# A minibinder on the helical face of ribosomal protein uL10

The binder covers a mostly helical surface of large ribosomal subunit protein uL10 from Chloroflexota, where nonpolar side chains lie among charged ones. Every structure and outcome here is computed, and none has been tested experimentally.

Target sequence: MLKEKKRGLIDKLAGDLSQSEIVIATNYRGLTAKQMSELRQNLMKGGNEYHVVKNTLARIAAKKAGKERMINIIDGPVALAFGYGNIVSLVKALNQYIKSTESPLKIKGGLLGERLLTPEEVTSLASLPSKEVLISQLIAWLQVPMIGLRDVFSFPLQGLITVLQNRKQQFSEQ

Starting binder, 70 residues in three helices: MSREEKIKELEKLLKKLKKKLEKDGSPESKKLLKAIEKWLEYLATGKTPDDPEEAAEALIIAVEIAIALL

Folding the sequences together gives this model.
């Protein structure tokens, strides 16, 4: 691969990593070229991007974008899904594709902002409420200094937050 | 993380979310902006919630999700 072509691919990947709200790493082993094309086009309809990556270049791009936490999940045959503001639809589309096609595609993990996610945590993002509900819940949570946190924990988002809190606490103890 | 470190991380994330919401301009985003500004002002007084470590952690996660969704 020409040096200029490698730099161009790195710069594009780094741009995608920097601009995305979520990046999901998938193992595409076992998918045909036709299946990959269909998946890519399906995700692009939702405004997302899906790229098979050369791991060496993707790791350099991750460092360049300040997303070094992803390097450990960029291993083996990896394609990266990039979500730009509708991450629930991206996760739902991936989950639905895997389930309905009985695909060998596997979610390896992801990065939500700066938070590294396990495959199970990525799957759980499909259960997030609508944007309007989320905003209302956040407004209520941000009034916590005046109301009391116990009243806030009954919100529907609590299940996902509890899972993420337990995983973070586990890592802190190691 | 100590309570102080969690509160500092929360301030950072709330400022990041504030910047994203300023670009949106919807009525819902404006309401959330006001709540964020009020929260940041509250933190600047040195006060914290009664259960700040667990509460701060939960709110940090919620704000991270919001940054990704909004």
């Amino acid at each position: 691969m020409l040096k200029e072509k490698k730099r161009g691919l790195i710069d594009k990947l780094a741009g995608d990593l920097s601009q995305s709200e979520i990046v999901i790493a998938t193992n595409y082993r076992g998918l045909t070229a036709k299946q990959m094309s269909e998946l890519r086009q399906n995700l692009m309809k939702g405004g997302n991007e899906y790229h098979v990556v050369k791991n060496t270049l993707a790791r350099i791009a991750a460092k360049k974008a300040g997303k070094e936490r992803m390097i450990n999940i960029i291993d083996g045959p990896v394609a990266l899904a990039f979500g730009y503001g509708n991450i629930v639809s991206l996760v739902k589309a991936l989950n639905q594709y895997i389930k309905s096609t009985e695909s060998p595609l596997k979610i390896k993990g992801g990065l939500l902002g700066e938070r590294l996610l396990t495959p199970e945590e990525v799957t759980s993002l499909a259960s997030l409420p609508s944007k309007e509900v989320l905003i209302s819940q956040l407004i209520a949570w941000l009034q916590v200094p005046m109301i009391g946190l116990r009243d806030v924990f009954s919100f529907p988002l609590q299940g996902l937050i509890t899972v993420l809190q337990n995983r973070k606490q586990q890592f802190s103890e190691q | 993380m100590s309570r102080e470190e969690k509160i500092k991380e929360l301030e950072k994330l709330l400022k990041k979310l504030k910047k994203k919401l300023e670009k949106d301009g919807s009525p819902e985003s404006k309401k959330l902006l006001k709540a964020i500004e009020k929260w940041l002002e509250y933190l600047a007084t040195g006060k914290t919630p009664d259960d700040p470590e667990e509460a701060a952690e939960a709110l940090i996660i919620a704000v991270e999700i919001a940054i990704a969704l909004l």

Each design is compared with the parent sequence, the best one so far. All changes are in the binder.

## Design 1

With L32N, E64D and A66R, the binder is predicted to bind more weakly and has no reliable placement. In the parent, Leu32 of helix 2 rests on the target's Ile135, Leu138 and Ile139, a patch that probably suits a polar amide poorly. Aspartate also shortens the binder's reach to target Arg115, and arginine puts a charge near target Leu134 and Leu138.

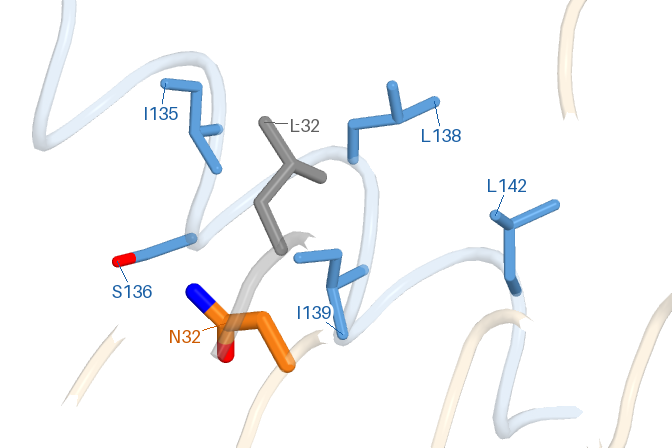
L32N near target Ile135, Leu138 and Ile139, with the old side chain gray, the new one orange and target residues blue. The close-ups each come from a single predicted structure, whose polar contacts are dashed; the text goes by what most predictions agree on, which may be fewer bonds.

## Design 2

K31L, E64L and L69R give weaker predicted binding, with the docking uncertain. Lys31 only grazes the target, so the helix 3 changes are likelier causes. Leucine cannot keep Glu64's salt bridge to target Arg115, and arginine brings charge to where Leu69 meets the target's Ile87, Leu128 and Leu134.

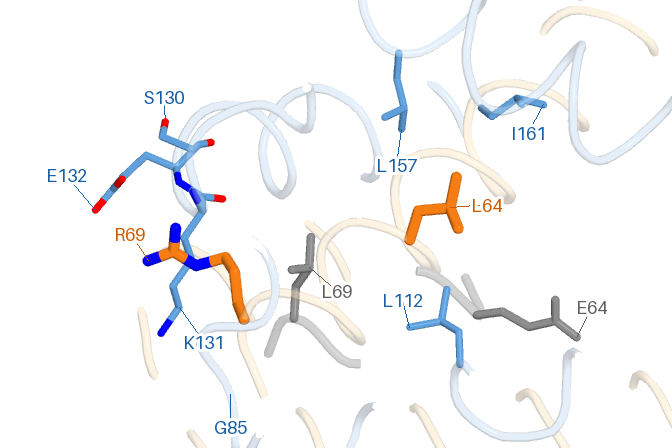
E64L and L69R laid onto the parent's pose, near target Leu112, Lys131 and Leu157.

## Design 3

D24H, E57A and A58V leave predicted binding about the same, and the parent stays. The binder gives up salt bridges from Asp24 to target Lys131, Glu57 to target Lys168 and Lys20 to target Glu21. In return, Val58 extends alanine's contact with target Phe153 to Val152 and Ile161, and binder Lys16 pairs with target Glu114. Gains and losses may cancel.

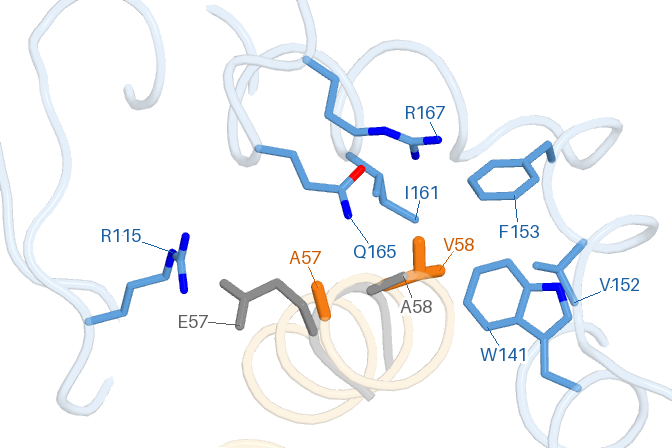
A58V and E57A with target Val152, Phe153, Ile161 and Gln165.

## Design 4

The combination L14A, K38R and A66V is predicted to bind more weakly, and its position on the target is unresolved. Leu14 in helix 1 lies against target Leu142, which alanine may be too short to reach. Lys38 has no lasting target contact to lose, and Ala66 only brushes the surface.

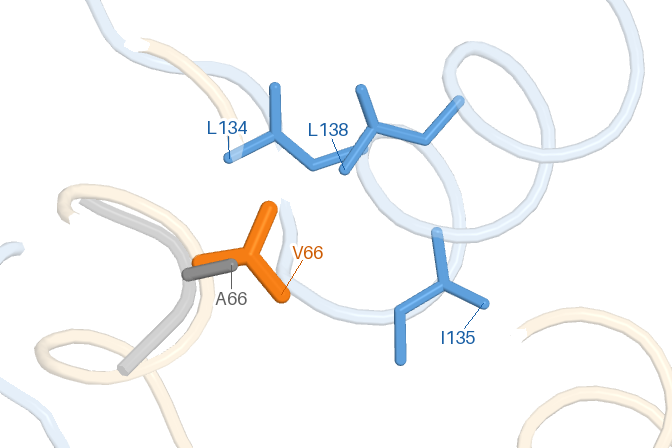
A66V beside target Leu134, Ile135 and Leu138.

## Design 5

Predicted binding weakens with A35S, I60F and A68N, leaving no trustworthy pose. The parent's Ala35 and Ala68 sit against target Leu142 and Leu112 respectively, so both changes plausibly put polar groups on nonpolar surface. Phenylalanine also adds bulk where Ile60 skims target Arg115.

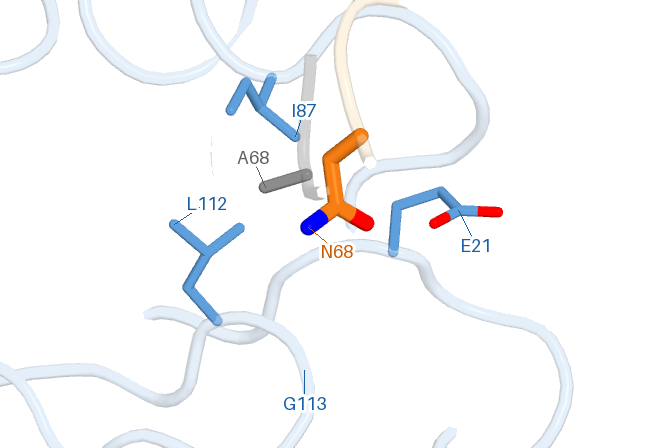
A68N near target Glu21, Ile87 and Leu112.

## Design 6

Pairing L14A with A68D yields a design predicted to bind more weakly, with no dependable binding mode. Besides trimming the contact with target Leu142, it places a carboxylate where alanine meets target Leu112. Burying that charge would be costly, though either change could be responsible.

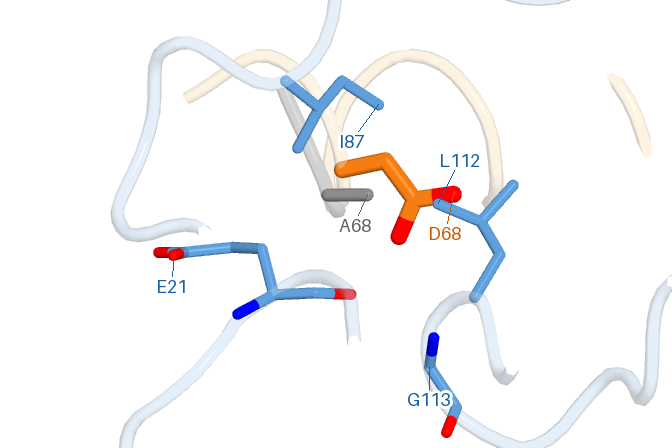
A68D laid onto the parent's pose, beside target Glu21, Ile87 and Leu112.

## Design 7

M1S, I36T and L70A lower the predicted affinity, and the complex is poorly defined. Met1 makes no stable target contact, and Ile36 just reaches target Leu142, although threonine could loosen the binder's own core. The clearest interface cost is shortening Leu70, which covers the target's Lys131 and Ile135.

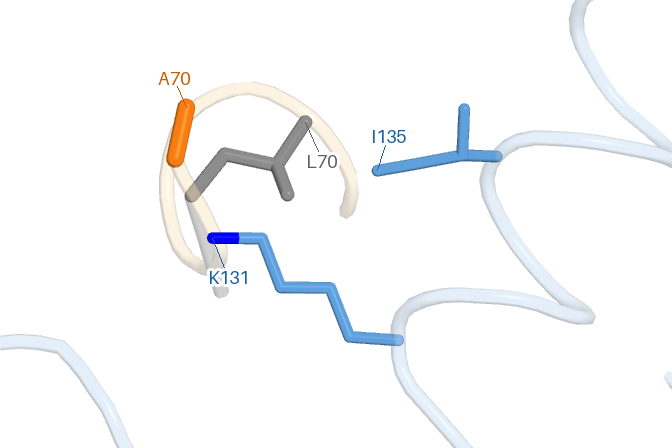
L70A with target Lys131 and Ile135.

## Design 8

A binder carrying K20N, I36W and A68H is predicted to bind more weakly and cannot be placed with confidence. Asparagine removes the charge that pairs Lys20 with target Glu21, while the two rings may crowd target Leu142 and Leu112. Asparagine, aspartate and histidine at binder position 68 all accompany weaker predictions, hinting at a preference for something small and nonpolar, though none is tested alone.

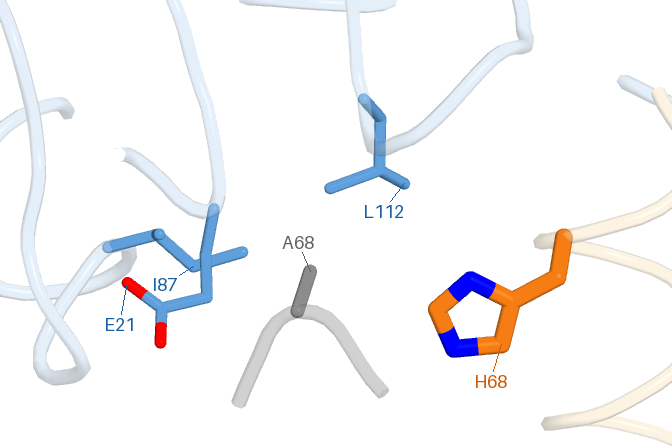
A68H laid onto the parent's pose, near target Glu21, Ile87 and Leu112.

## Design 9

With E5R, A62H and L69M, the binder is predicted to bind much more tightly, and this becomes the parent sequence. Ala62 in helix 3 scarcely reaches the target, whereas histidine lies against its Leu134, Gln137 and Leu138, suggesting that the ring fills spare room. Met69 keeps leucine's contacts with target Ile87 and Leu134 but loses Leu128, and position 5 has no steady contact before or after. His62 is the most plausible contributor, but the three changes are not separated.

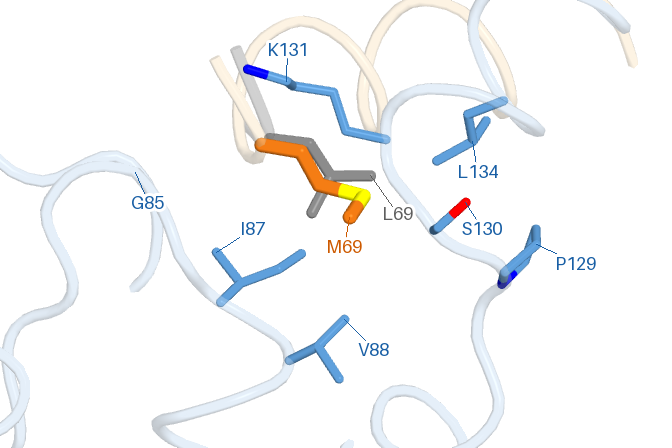
L69M among target Ile87, Val88, Lys131 and Leu134.

## Design 10

A56Y and L70V tighten predicted binding further, and both are carried forward. Tyrosine reaches from helix 3 to target Leu149, adding nonpolar contact that alanine lacks. Valine preserves the contact with target Lys131, and the binder's Asp51 gains a salt bridge to target Arg150.

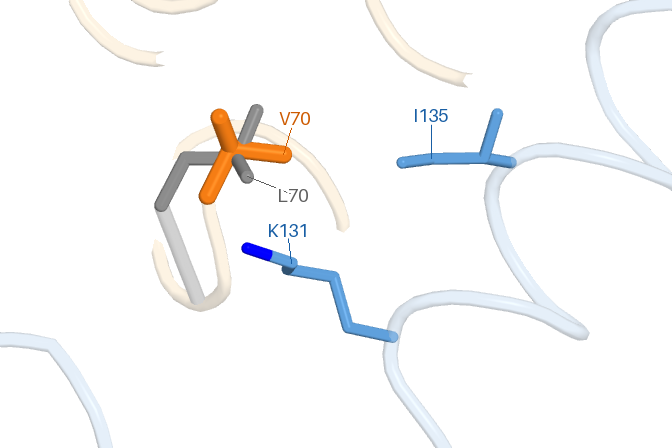
L70V near target Lys131 and Ile135, with the old binder laid onto the new pose.

## Design 11

K20L, D51Y and E57K produce a design predicted to bind far more weakly. The binder loses its salt bridges from these positions to the target's Glu21, Arg150 and Arg115 respectively, and Arg115 may repel the new lysine. The pose shifts: Tyr51, in the loop before helix 3, hydrogen-bonds to the backbone of target Trp141 and meets Val144 and Pro145, while binder Trp39 leaves target Pro145 and Leu149. The new contacts apparently do not compensate.

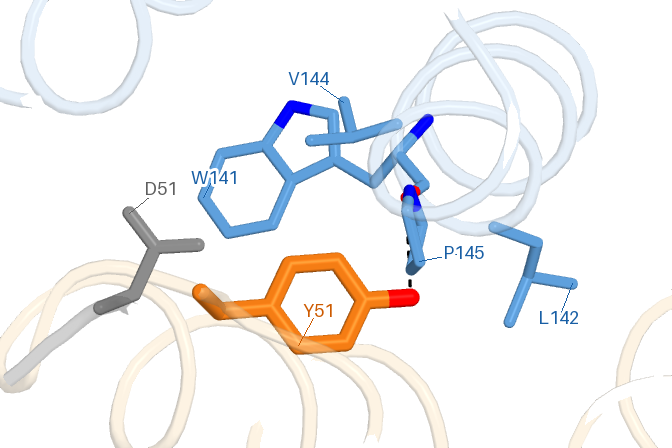
D51Y near target Trp141, Val144 and Pro145, with the old binder laid onto the new pose.

## Design 12

After K12R, D51A and A55D, the binder is predicted to bind more tightly, making this the new parent sequence. Asp55 takes over the salt bridge to target Arg150 from position 51, and both positions still touch target Leu149. An acid anchored on helix 3 may hold that pairing better than one on a loop. Arg12 also pairs with target Glu114, which lysine does not, and His62 gains a hydrogen bond to the backbone of target Leu134, so the credit may be shared.

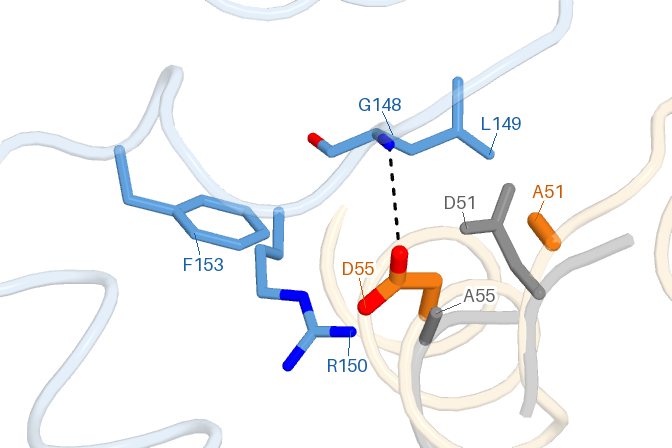
A55D and D51A beside target Leu149, Arg150 and Phe153.

## Design 13

Y42S, E57I and A58D are predicted to weaken binding. Serine gives up only a glancing contact with target Met146, but isoleucine loses the salt bridge to target Arg115. Asp58 trades alanine's contacts with the target's Trp141 and Phe153 for Leu149, Ile161 and a hydrogen bond to Gln165, which may not repay putting a charge in such nonpolar surroundings.

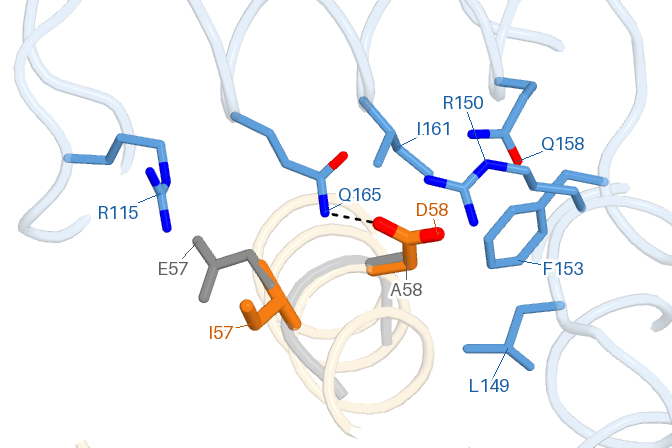
A58D and E57I with target Arg115, Leu149, Phe153, Ile161 and Gln165.

## Design 14

Binding is predicted to be weaker with E28R, A58L and L59I. Arginine in helix 2 relieves a like-charge approach to target Glu132 and hydrogen-bonds to Ser136, and Ile59 stays on target Trp141. Leu58, however, holds no steady contact, and nearby binder residues lose their hold on target Ile161 and Gln165. Since valine is tolerated at position 58 in design 3, leucine may exceed the space available.

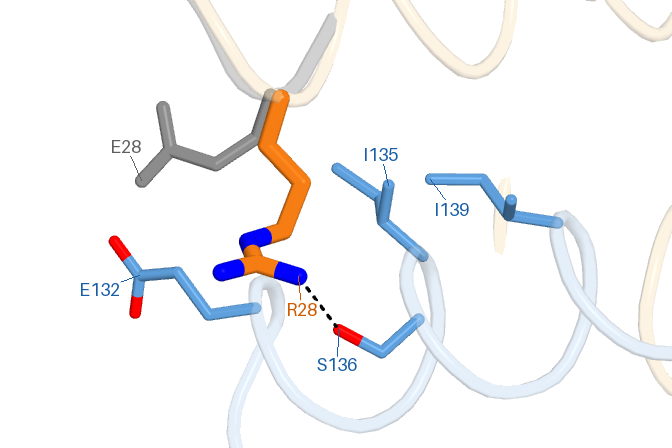
E28R near target Glu132, Ile135 and Ser136, with the old binder laid onto the new pose.

## Design 15

E28L and A66V make no clear difference to predicted binding and are not kept. Leucine removes the charge near target Glu132, and valine settles against target Leu134 and Leu138. Meanwhile the binder's His62 and Ile65 lose their packing against Leu134, and Asp24 its salt bridge, perhaps offsetting the gain. The tolerance of valine here makes L14A a stronger suspect in design 4, although the parents differ.

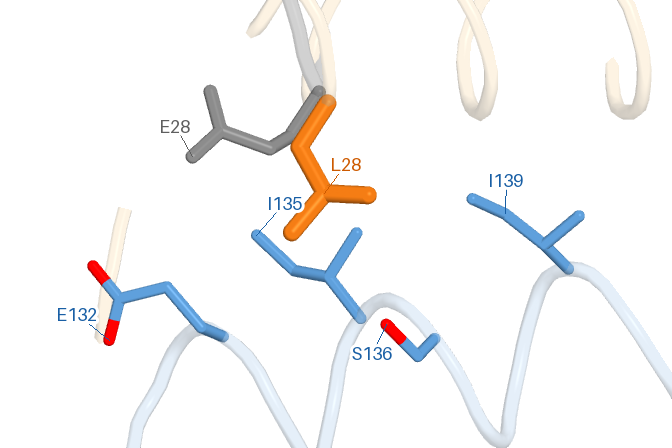
E28L beside target Glu132, Ile135 and Ile139.

## Design 16

With S29E and I61F, the binder is predicted to bind about as tightly as the parent, which is retained. Glu29 forms a salt bridge to target Lys131 as binder Asp24 loses its own. Phe61 stays on target Arg115 but exchanges Ile161 and Leu164 for Leu117. Both look like swaps of one contact for another.

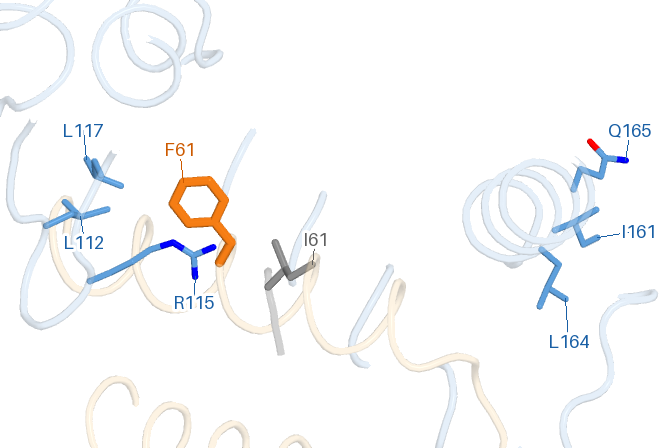
I61F among target Arg115, Leu117, Ile161 and Leu164.

## What this target wants from a binder

Design 12 is the best overall, with a confidently modelled interface and much tighter predicted binding than the start. It carries E5R, K12R, D51A, A55D, A56Y, A62H, L69M and L70V.

Final sequence: MSRERKIKELERLLKKLKKKLEKDGSPESKKLLKAIEKWLEYLATGKTPDAPEEDYEALIIHVEIAIAMV

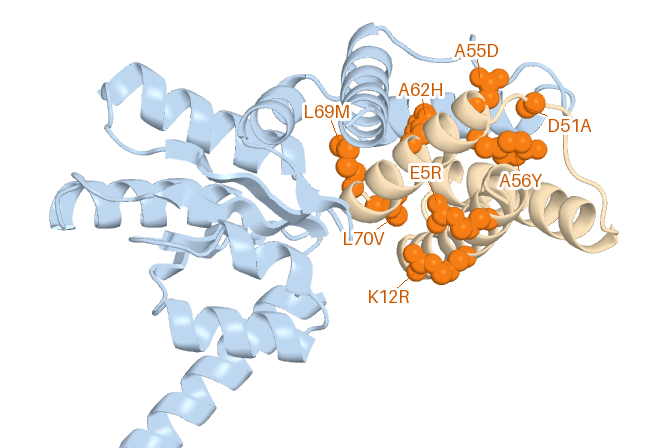
The final complex, with the target pale blue, the binder pale orange and side chains that differ from the start as orange spheres.

The predictions favor nonpolar cover along the target's helices. Binder Leu32, Ala35 and Trp39 cover the stretch from target Ile135 to Leu149, while Leu59, Ile61, Ile65, Met69 and Val70 supply helix 3's hydrophobic face. Histidine suits position 62, where it both packs and hydrogen-bonds to the backbone of target Leu134. Positions 58 and 68 appear to need small nonpolar side chains.

Around this core, the predictions favor complementary charges: binder Asp55 for target Arg150, Glu57 and Glu64 for target Arg115, and Arg12 for target Glu114. Binder Asp24's salt bridge appears replaceable. They disfavor polar replacements at binder positions 32, 35 and 68, arginine at 69, aspartate or leucine at 58, lysine at 57, and trimming 14 or 70 to alanine. Because every design combines changes, each of these preferences remains an inference.